Side-chain changes in a nanobody designed against a PTS transporter subunit

The target was the PTS lactose/cellobiose transporter subunit IIA from Symbiopectobacterium.

Target sequence: MVKAEEAAMEILVNADESRSLCLEALQAARHGQVEQANALMTSADRFARVAHQVQTQLVARETVVPMTSIMAHAQDHLMTSLLVRELANEMLHLYQR

Starting nanobody (VHH), numbered sequentially rather than by an antibody scheme: QLQLVESGGGLVQAGGSLRLSCTASGSTALMGWFRQGPGKEREFVASISVRNGNTYYVDSVKGRFTISRDNAKNTLYLQMNSLKSEDTAVYYCAAYTLTRDESYKHWGKGTRVTVSS

The two are predicted to dock like this:
């Protein structure tokens, strides 16, 4: 059983890595490294799925999830990472015309 | 395999200060401190992101504890000031490492802090 604070740290670390990989993918694409950009996005997708799965499992198991400082940060980073991933995918398509 | 070695625990009078250290044997992405007091469940104390330096604290230690990290030494610190008896616990270092596609959590063995009145 994963406590809320441990779940928050897991969400945070995976969401942050996903976001970083998305940004690295855009850098690779700007330099013409399309294969590297796609590989980075694939890795980013895996980290994003883990972060979302941890959040989903926590909500499903708990009737009340405490909104501690670390949990609020984890939620913010999860949501921003999902947005960055969507935008990075669209931007990669623009670069790879 | 990542090794986490804590030090700095001990006996201290209420109102006193103590600094905990945790040295990691390799690169980490996120590090933090948890503690487990007598008869209690392990609870989060503080964390620091290695990439951006952001810190997070449980409310009960805000303003009294400071988490920091020396990147060159792969060493995590917890400066504990204005210690109270309720801070008595075994303090555990935790770290997340990353592979290409996964994250892994690691725990230290803990260091005991006893705050006497």
């Amino acid at each position: 059983m994963v406590k809320a604070e441990e779940a928050a740290m897991e969400i945070l670390v995976n969401a942050d890595e996903s976001r970083s990989l998305c940004l690295e993918a855009l850098q690779a694409a700007r330099h013409g490294q399309v294969e590297q950009a796609n590989a980075l996005m694939t890795s980013a997708d895996r980290f994003a799925r883990v972060a979302h799965q941890v959040q989903t499992q926590l909500v499903a198991r708990e009737t009340v999830v405490p909104m501690t400082s670390i949990m609020a940060h984890a939620q913010d980073h999860l949501m921003t990472s999902l947005l960055v991933r969507e935008l990075a995918n669209e931007m990669l398509h623009l670069y790879q015309r | 395999q990542l090794q986490l070695v804590e030090s700095g625990g001990g006996l201290v009078q209420a109102g006193g200060s103590l600094r905990l250290s945790c040295t990691a044997s390799g690169s980490t992405a996120l590090m933090g401190w948890f503690r487990q007091g007598p008869g209690k469940e392990r609870e989060f104390v503080a964390s620091i992101s290695v990439r951006n330096g952001n810190t997070y604290y449980v409310d009960s230690v805000k303003g009294r504890f400071t988490i920091s990290r020396d990147n060159a030494k792969n060493t995590l610190y917890l400066q504990m000031n204005s210690l109270k008896s309720e801070d008595t616990a075994v303090y555990y270092c935790a770290a997340y490492t990353l592979t290409r596609d996964e994250s892994y959590k690691h725990w230290g063995k803990g260091t005991r802090v006893t705050v006497s009145s």

All structures and binding effects described here were model predictions, and experiments might show something different.

In round 1, Y96F/R100A/D101T ranked about the same as the starting design, which remained the current lead. Binder F96 lay against target M9, E10 and V13 just as the tyrosine had, and position 100 stayed peripheral. T101 still touched target R46 but lacked the aspartate's salt bridge to it and hydrogen bond to target S43, suggesting that these polar links were dispensable here.

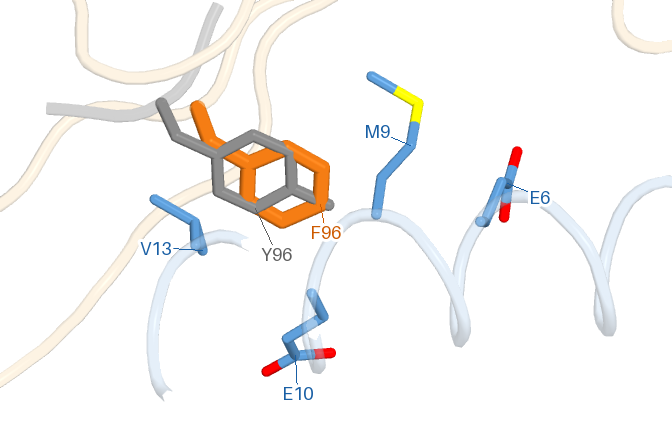
Y96F is shown near target E6, M9, E10 and V13, with the old side chain gray, the new one orange and target residues blue. Throughout, dashed lines are the polar contacts of just the one model drawn; only those that persist from model to model count as bonds in the text.

Round 2 tested S47H/R51L/Y56L, which ranked far worse. Binder R51 had formed a salt bridge with target E17, Y56 had rested on target L12, I70 and H73, and S47 had grazed target M9 and I70. The variant could not be placed reliably on the target, so its contacts were unknown. Losing the charge, losing the aromatic ring and crowding position 47 were all possible causes.

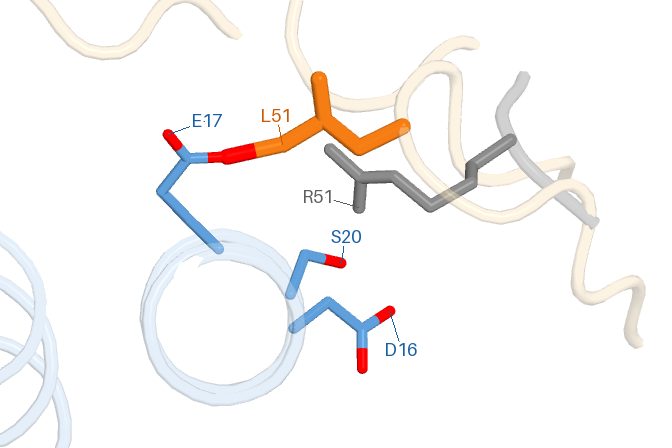
R51L is shown with target D16, E17 and S20.

S47F/Y56S/R100Y, in round 3, was predicted to weaken binding. Binder F47 reached target V13 and D16, but the short S56 gave up the tyrosine's packing, and Y100 made only glancing contact. The nanobody shifted, bringing its A29 and L30 onto target F47 while pulling L30 off target M9 and F44 off target E5 and I70. The new packing apparently did not repay the loss.

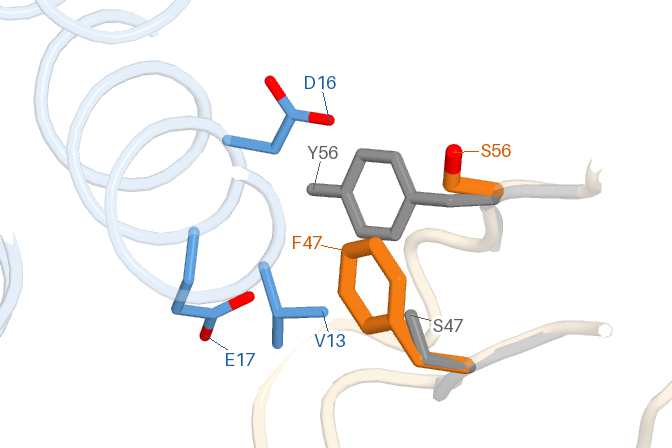
S47F and Y56S are shown with target V13, D16 and E17, with the old binder laid onto the new pose.

In round 4, R100Q/E102T/K105N left the ranking essentially unchanged and was not kept. Binder positions 100 and 102 only skimmed the target before and after, while N105 lost the lysine's salt bridge to target E6 and found no stable partner. That bridge appeared unnecessary, although the nanobody adopted a different pose, which complicated the comparison.

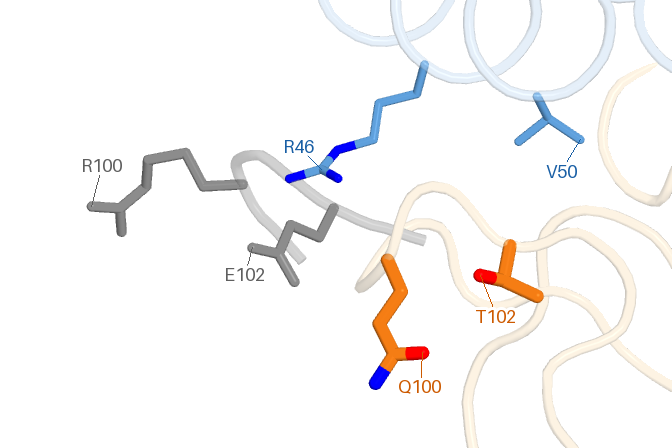
R100Q and E102T appear beside target R46 and V50, with the old binder superimposed on the new pose.

The single change S103H in round 5 was computed to be unfavorable. The serine had hydrogen-bonded to target N14, whereas the histidine held no lasting contact. As the pose moved, binder R51 gained a salt bridge to target E24, but F34 left target E6 and Y96 left target E10 and V13. The ring was probably too large for this site and disturbed the packing nearby.

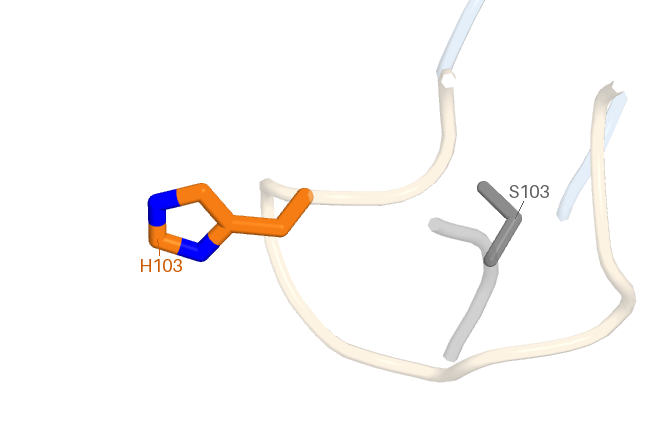
S103H is shown with the old binder laid onto the new pose and no target residue close enough to draw.

Round 6 tested N54E/Y56H/Y96F, which ranked better and became the current lead. Binder N54 had lacked a stable partner, but the longer glutamate hydrogen-bonded to target H73. H56 kept the packing on target I70 and H73, lost that on L12 and added a hydrogen bond to target S69. F96 retained the tyrosine's contacts. The added hydrogen bonds offered a plausible explanation, though no change was tested alone.

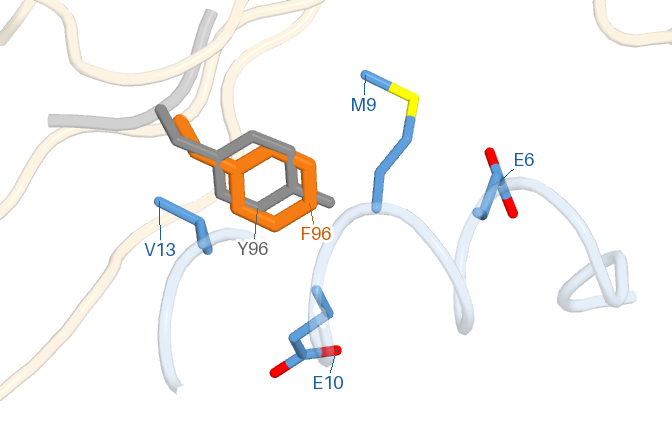
Y96F appears alongside target E6, M9, E10 and V13.

L30H/R100G/S103T, in round 7, ranked level with the current lead and was set aside. Binder H30 still met target M9 and V13 but not L12, and G100 remained peripheral. T103 preserved the hydrogen bond to target N14 and added packing on E10. In a shifted pose, binder R51 reached target S20 and E24, while the hydrogen bonds gained in round 6 disappeared. Gains and losses may have cancelled.

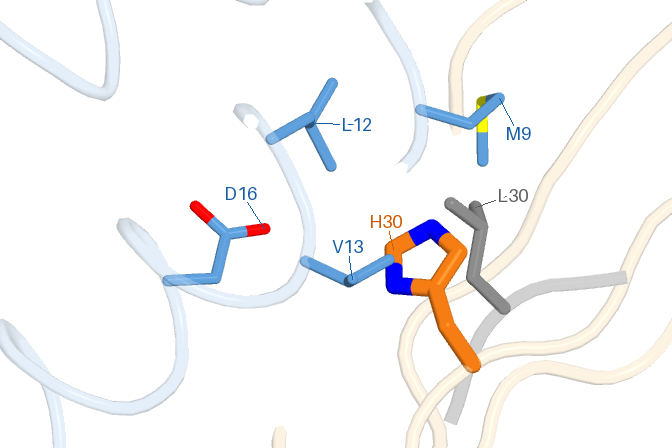
L30H is shown with target M9, L12, V13 and D16.

In round 8, E102G had no appreciable effect on predicted binding and was not adopted. The glutamate had only brushed target F47, and the glycine lay loosely near target N14, F47 and V50. Binder S47 and D101 lost packing on target M9 and R46, respectively, at no evident cost. The side chain at position 102 seemed to contribute little.

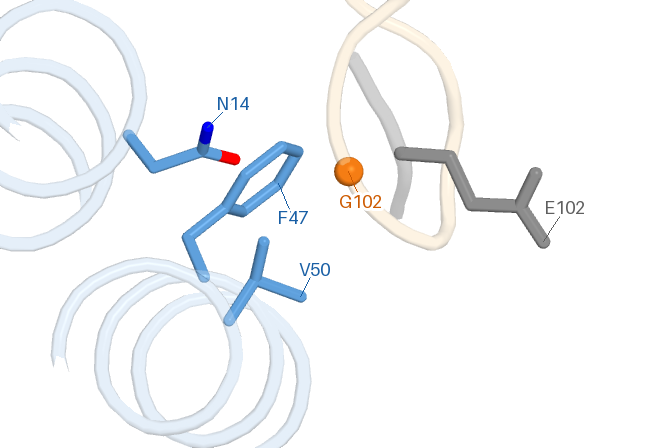
E102G is drawn near target N14, F47 and V50.

Round 9 introduced A29K/H56Y/F96Y, which ranked worse. Where alanine had scarcely reached target V13, binder K29 packed against it and formed a salt bridge with target E17. Y56 hydrogen-bonded to target H73 instead of S69 and lost contact with I70, while Y96 added a hydrogen bond to the backbone of target E6. With polar links gained elsewhere too, the contacts did not readily explain the decline.

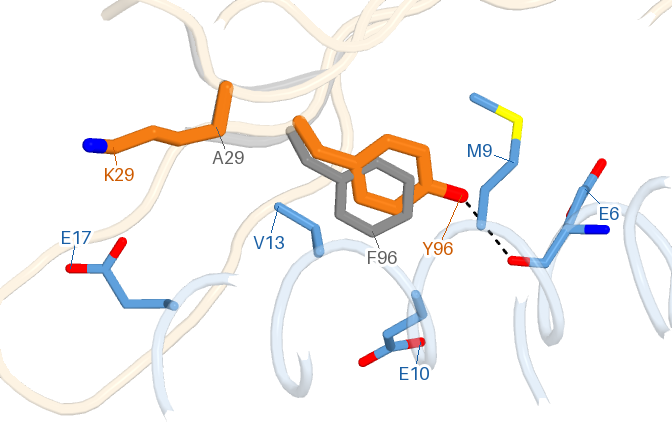
F96Y and A29K are shown with target E6, M9, E10, V13 and E17.

L30R, in round 10, was predicted to strengthen binding and was carried forward. The arginine preserved the leucine's packing on target M9, L12 and V13 and added a salt bridge to target D16. Binder E54 also settled against target H73. Because this change came alone, the gain could be assigned to it. Arginine probably suited the site because its long aliphatic stem covered the hydrophobic patch while its charged tip reached the acid beside it.

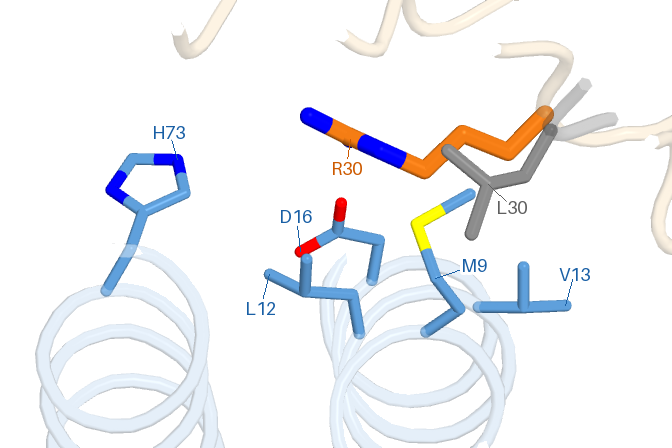
L30R appears with target M9, L12, V13, D16 and H73.

In round 11, H56Y was computed to be neutral, and the current lead kept its histidine. Either ring lay against target S69, I70 and H73 and hydrogen-bonded to the S69 backbone, although the tyrosine lacked the bond to its side chain. Elsewhere, binder R51 gained a salt bridge to target E24 and F96 lost contact with target E10. The two aromatic residues seemed interchangeable in this setting.

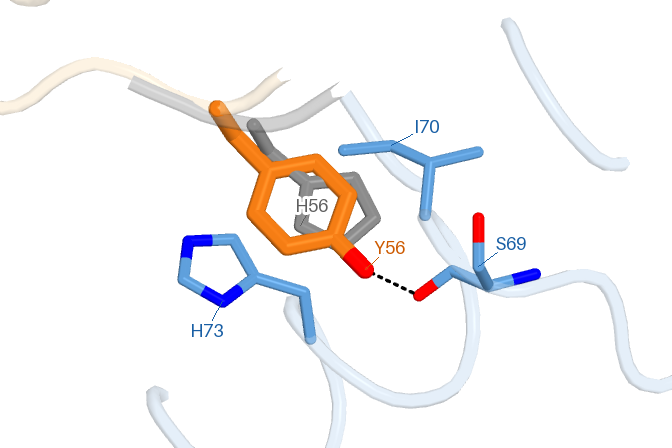
H56Y is shown beside target S69, I70 and H73.

Round 12 combined A29I/R30S/F96L and was computed to be strongly unfavorable. In the current lead, binder A29, R30 and F96 all converged on target V13, with R30 and F96 also covering M9. No dependable pose emerged for the variant. Serine could not supply the salt bridge to target D16 and leucine lacked the broad ring, so erosion of this central patch was a likely cause.

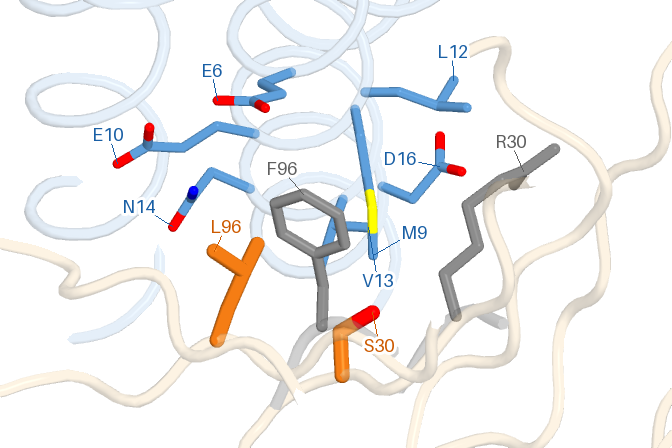
F96L and R30S are drawn with target E6, M9, E10, L12, V13, N14 and D16.

R51Y/D101L/E102T, in round 13, was predicted to weaken binding greatly. Binder R51 had paired with target E17 and hydrogen-bonded to S20, whereas Y51 merely grazed S20. L101 touched target R46 without the aspartate's salt bridge, and T102 stayed marginal. Since losing that bridge and introducing E102T had been tolerated in rounds 1 and 4, suspicion fell mainly on R51Y, although it was not isolated.

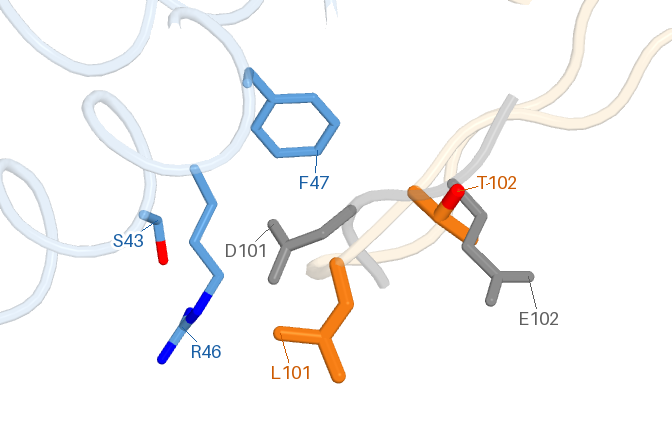
D101L and E102T are shown near target S43, R46 and F47.

In round 14, H56Y/E102G/K105L was computed to be favorable and became the current lead. Binder Y56 kept the histidine's packing and its hydrogen bonds to target S69, and G102 hardly met the target. L105 lay against target E6 without the lysine's salt bridge. Binder R51 gained a salt bridge to target E24, and S103 packed against target E10. H56Y and E102G had each been neutral alone, which pointed to K105L or the combination, but the contacts gave no clear mechanism.

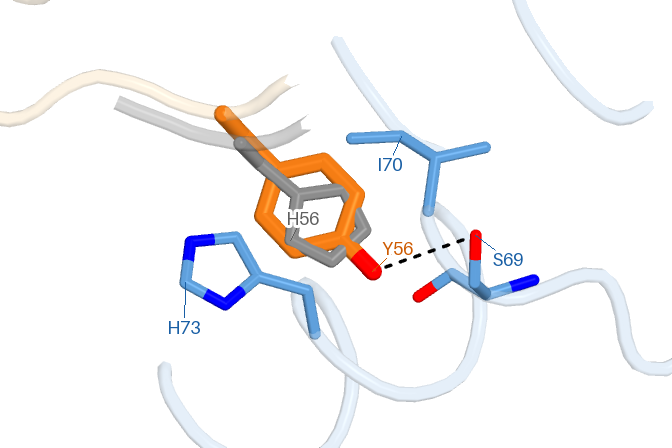
H56Y is drawn with target S69, I70 and H73.

Round 15 tested R30L/E54I/F96Y, which ranked far worse. Binder L30 covered target M9, L12 and V13 but could not pair with D16, and I54 lost the hydrogen bond to target H73. Y96 again bonded to the backbone of target E6. Undoing the gain of round 10 probably accounted for part of the drop. As in round 9, F96Y accompanied a decline despite its extra hydrogen bond, though its own share was unknown.

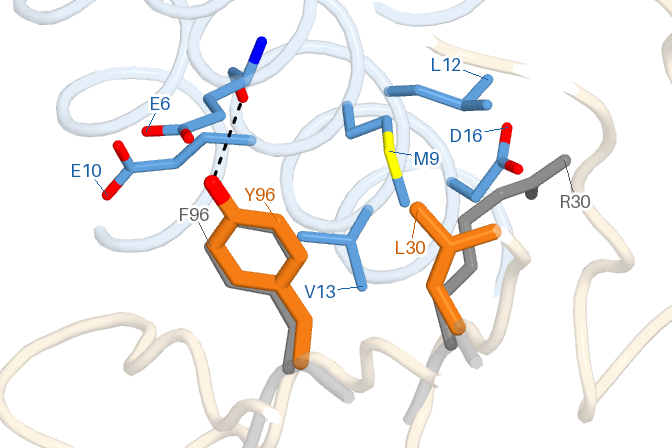
F96Y and R30L appear with target E6, M9, E10, L12, V13 and D16.

S47V/Y56L/L98I, in round 16, was predicted to weaken binding sharply. Each new side chain packed against the same target residues as its predecessor, but L56 lost the hydrogen bonds to target S69. Binder E54 and S103 also lost theirs to target H73 and E10, respectively. Hydrophobic contact alone appeared insufficient, and the β-branched V47 and I98 may also have fitted less well.

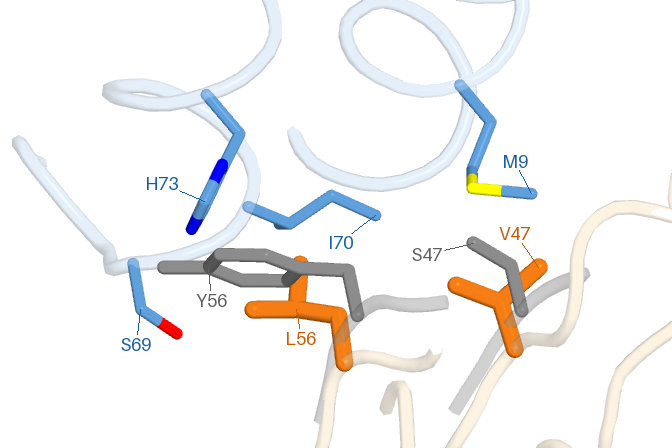
Y56L and S47V are shown with target M9, S69, I70 and H73.

The best design overall came from round 14 and ranked far better than the start, with a confidently predicted interface. It carried L30R/N54E/Y96F/E102G/K105L, position 56 having returned to tyrosine.

Final sequence: QLQLVESGGGLVQAGGSLRLSCTASGSTARMGWFRQGPGKEREFVASISVRNGETYYVDSVKGRFTISRDNAKNTLYLQMNSLKSEDTAVYYCAAFTLTRDGSYLHWGKGTRVTVSS

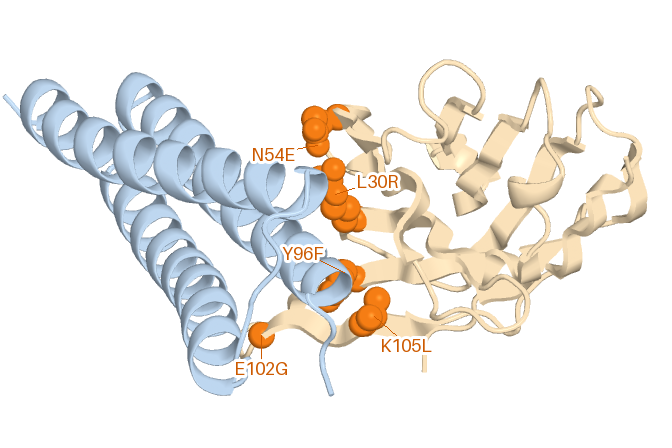
The whole final complex is shown with the target pale blue, the binder pale orange and side chains that differ from the start as orange spheres.

Taken together, the predictions favored a binder that covered the target's hydrophobic helical face at M9, L12 and V13 while pairing with the acids beside it. Binder F34, F96 and L98 supplied packing there, flanked by F44 at target E5 and I70 and by L105 and W107 at target E6. The clearest preference was for arginine at binder position 30, reaching target D16. Evidence from combined changes also supported arginine at 51, facing target E17 and E24, and phenylalanine at 96. Around target S69, I70 and H73, the predictions favored a hydrogen-bonding ring, tyrosine or histidine, at binder position 56 and glutamate at 54. Binder position 103 suited a small hydroxyl side chain directed at target N14, whereas 100 and 102 were permissive and 105 needed no charge.

The predictions disfavored histidine at binder position 103. Designs that removed the charge at 51, put leucine or serine at 56, enlarged S47 or shortened both R30 and F96 also ranked worse, although those changes always came with others. Extra polar contacts did not by themselves ensure a better ranking, and the clearest gain came from adding one while leaving the hydrophobic packing intact.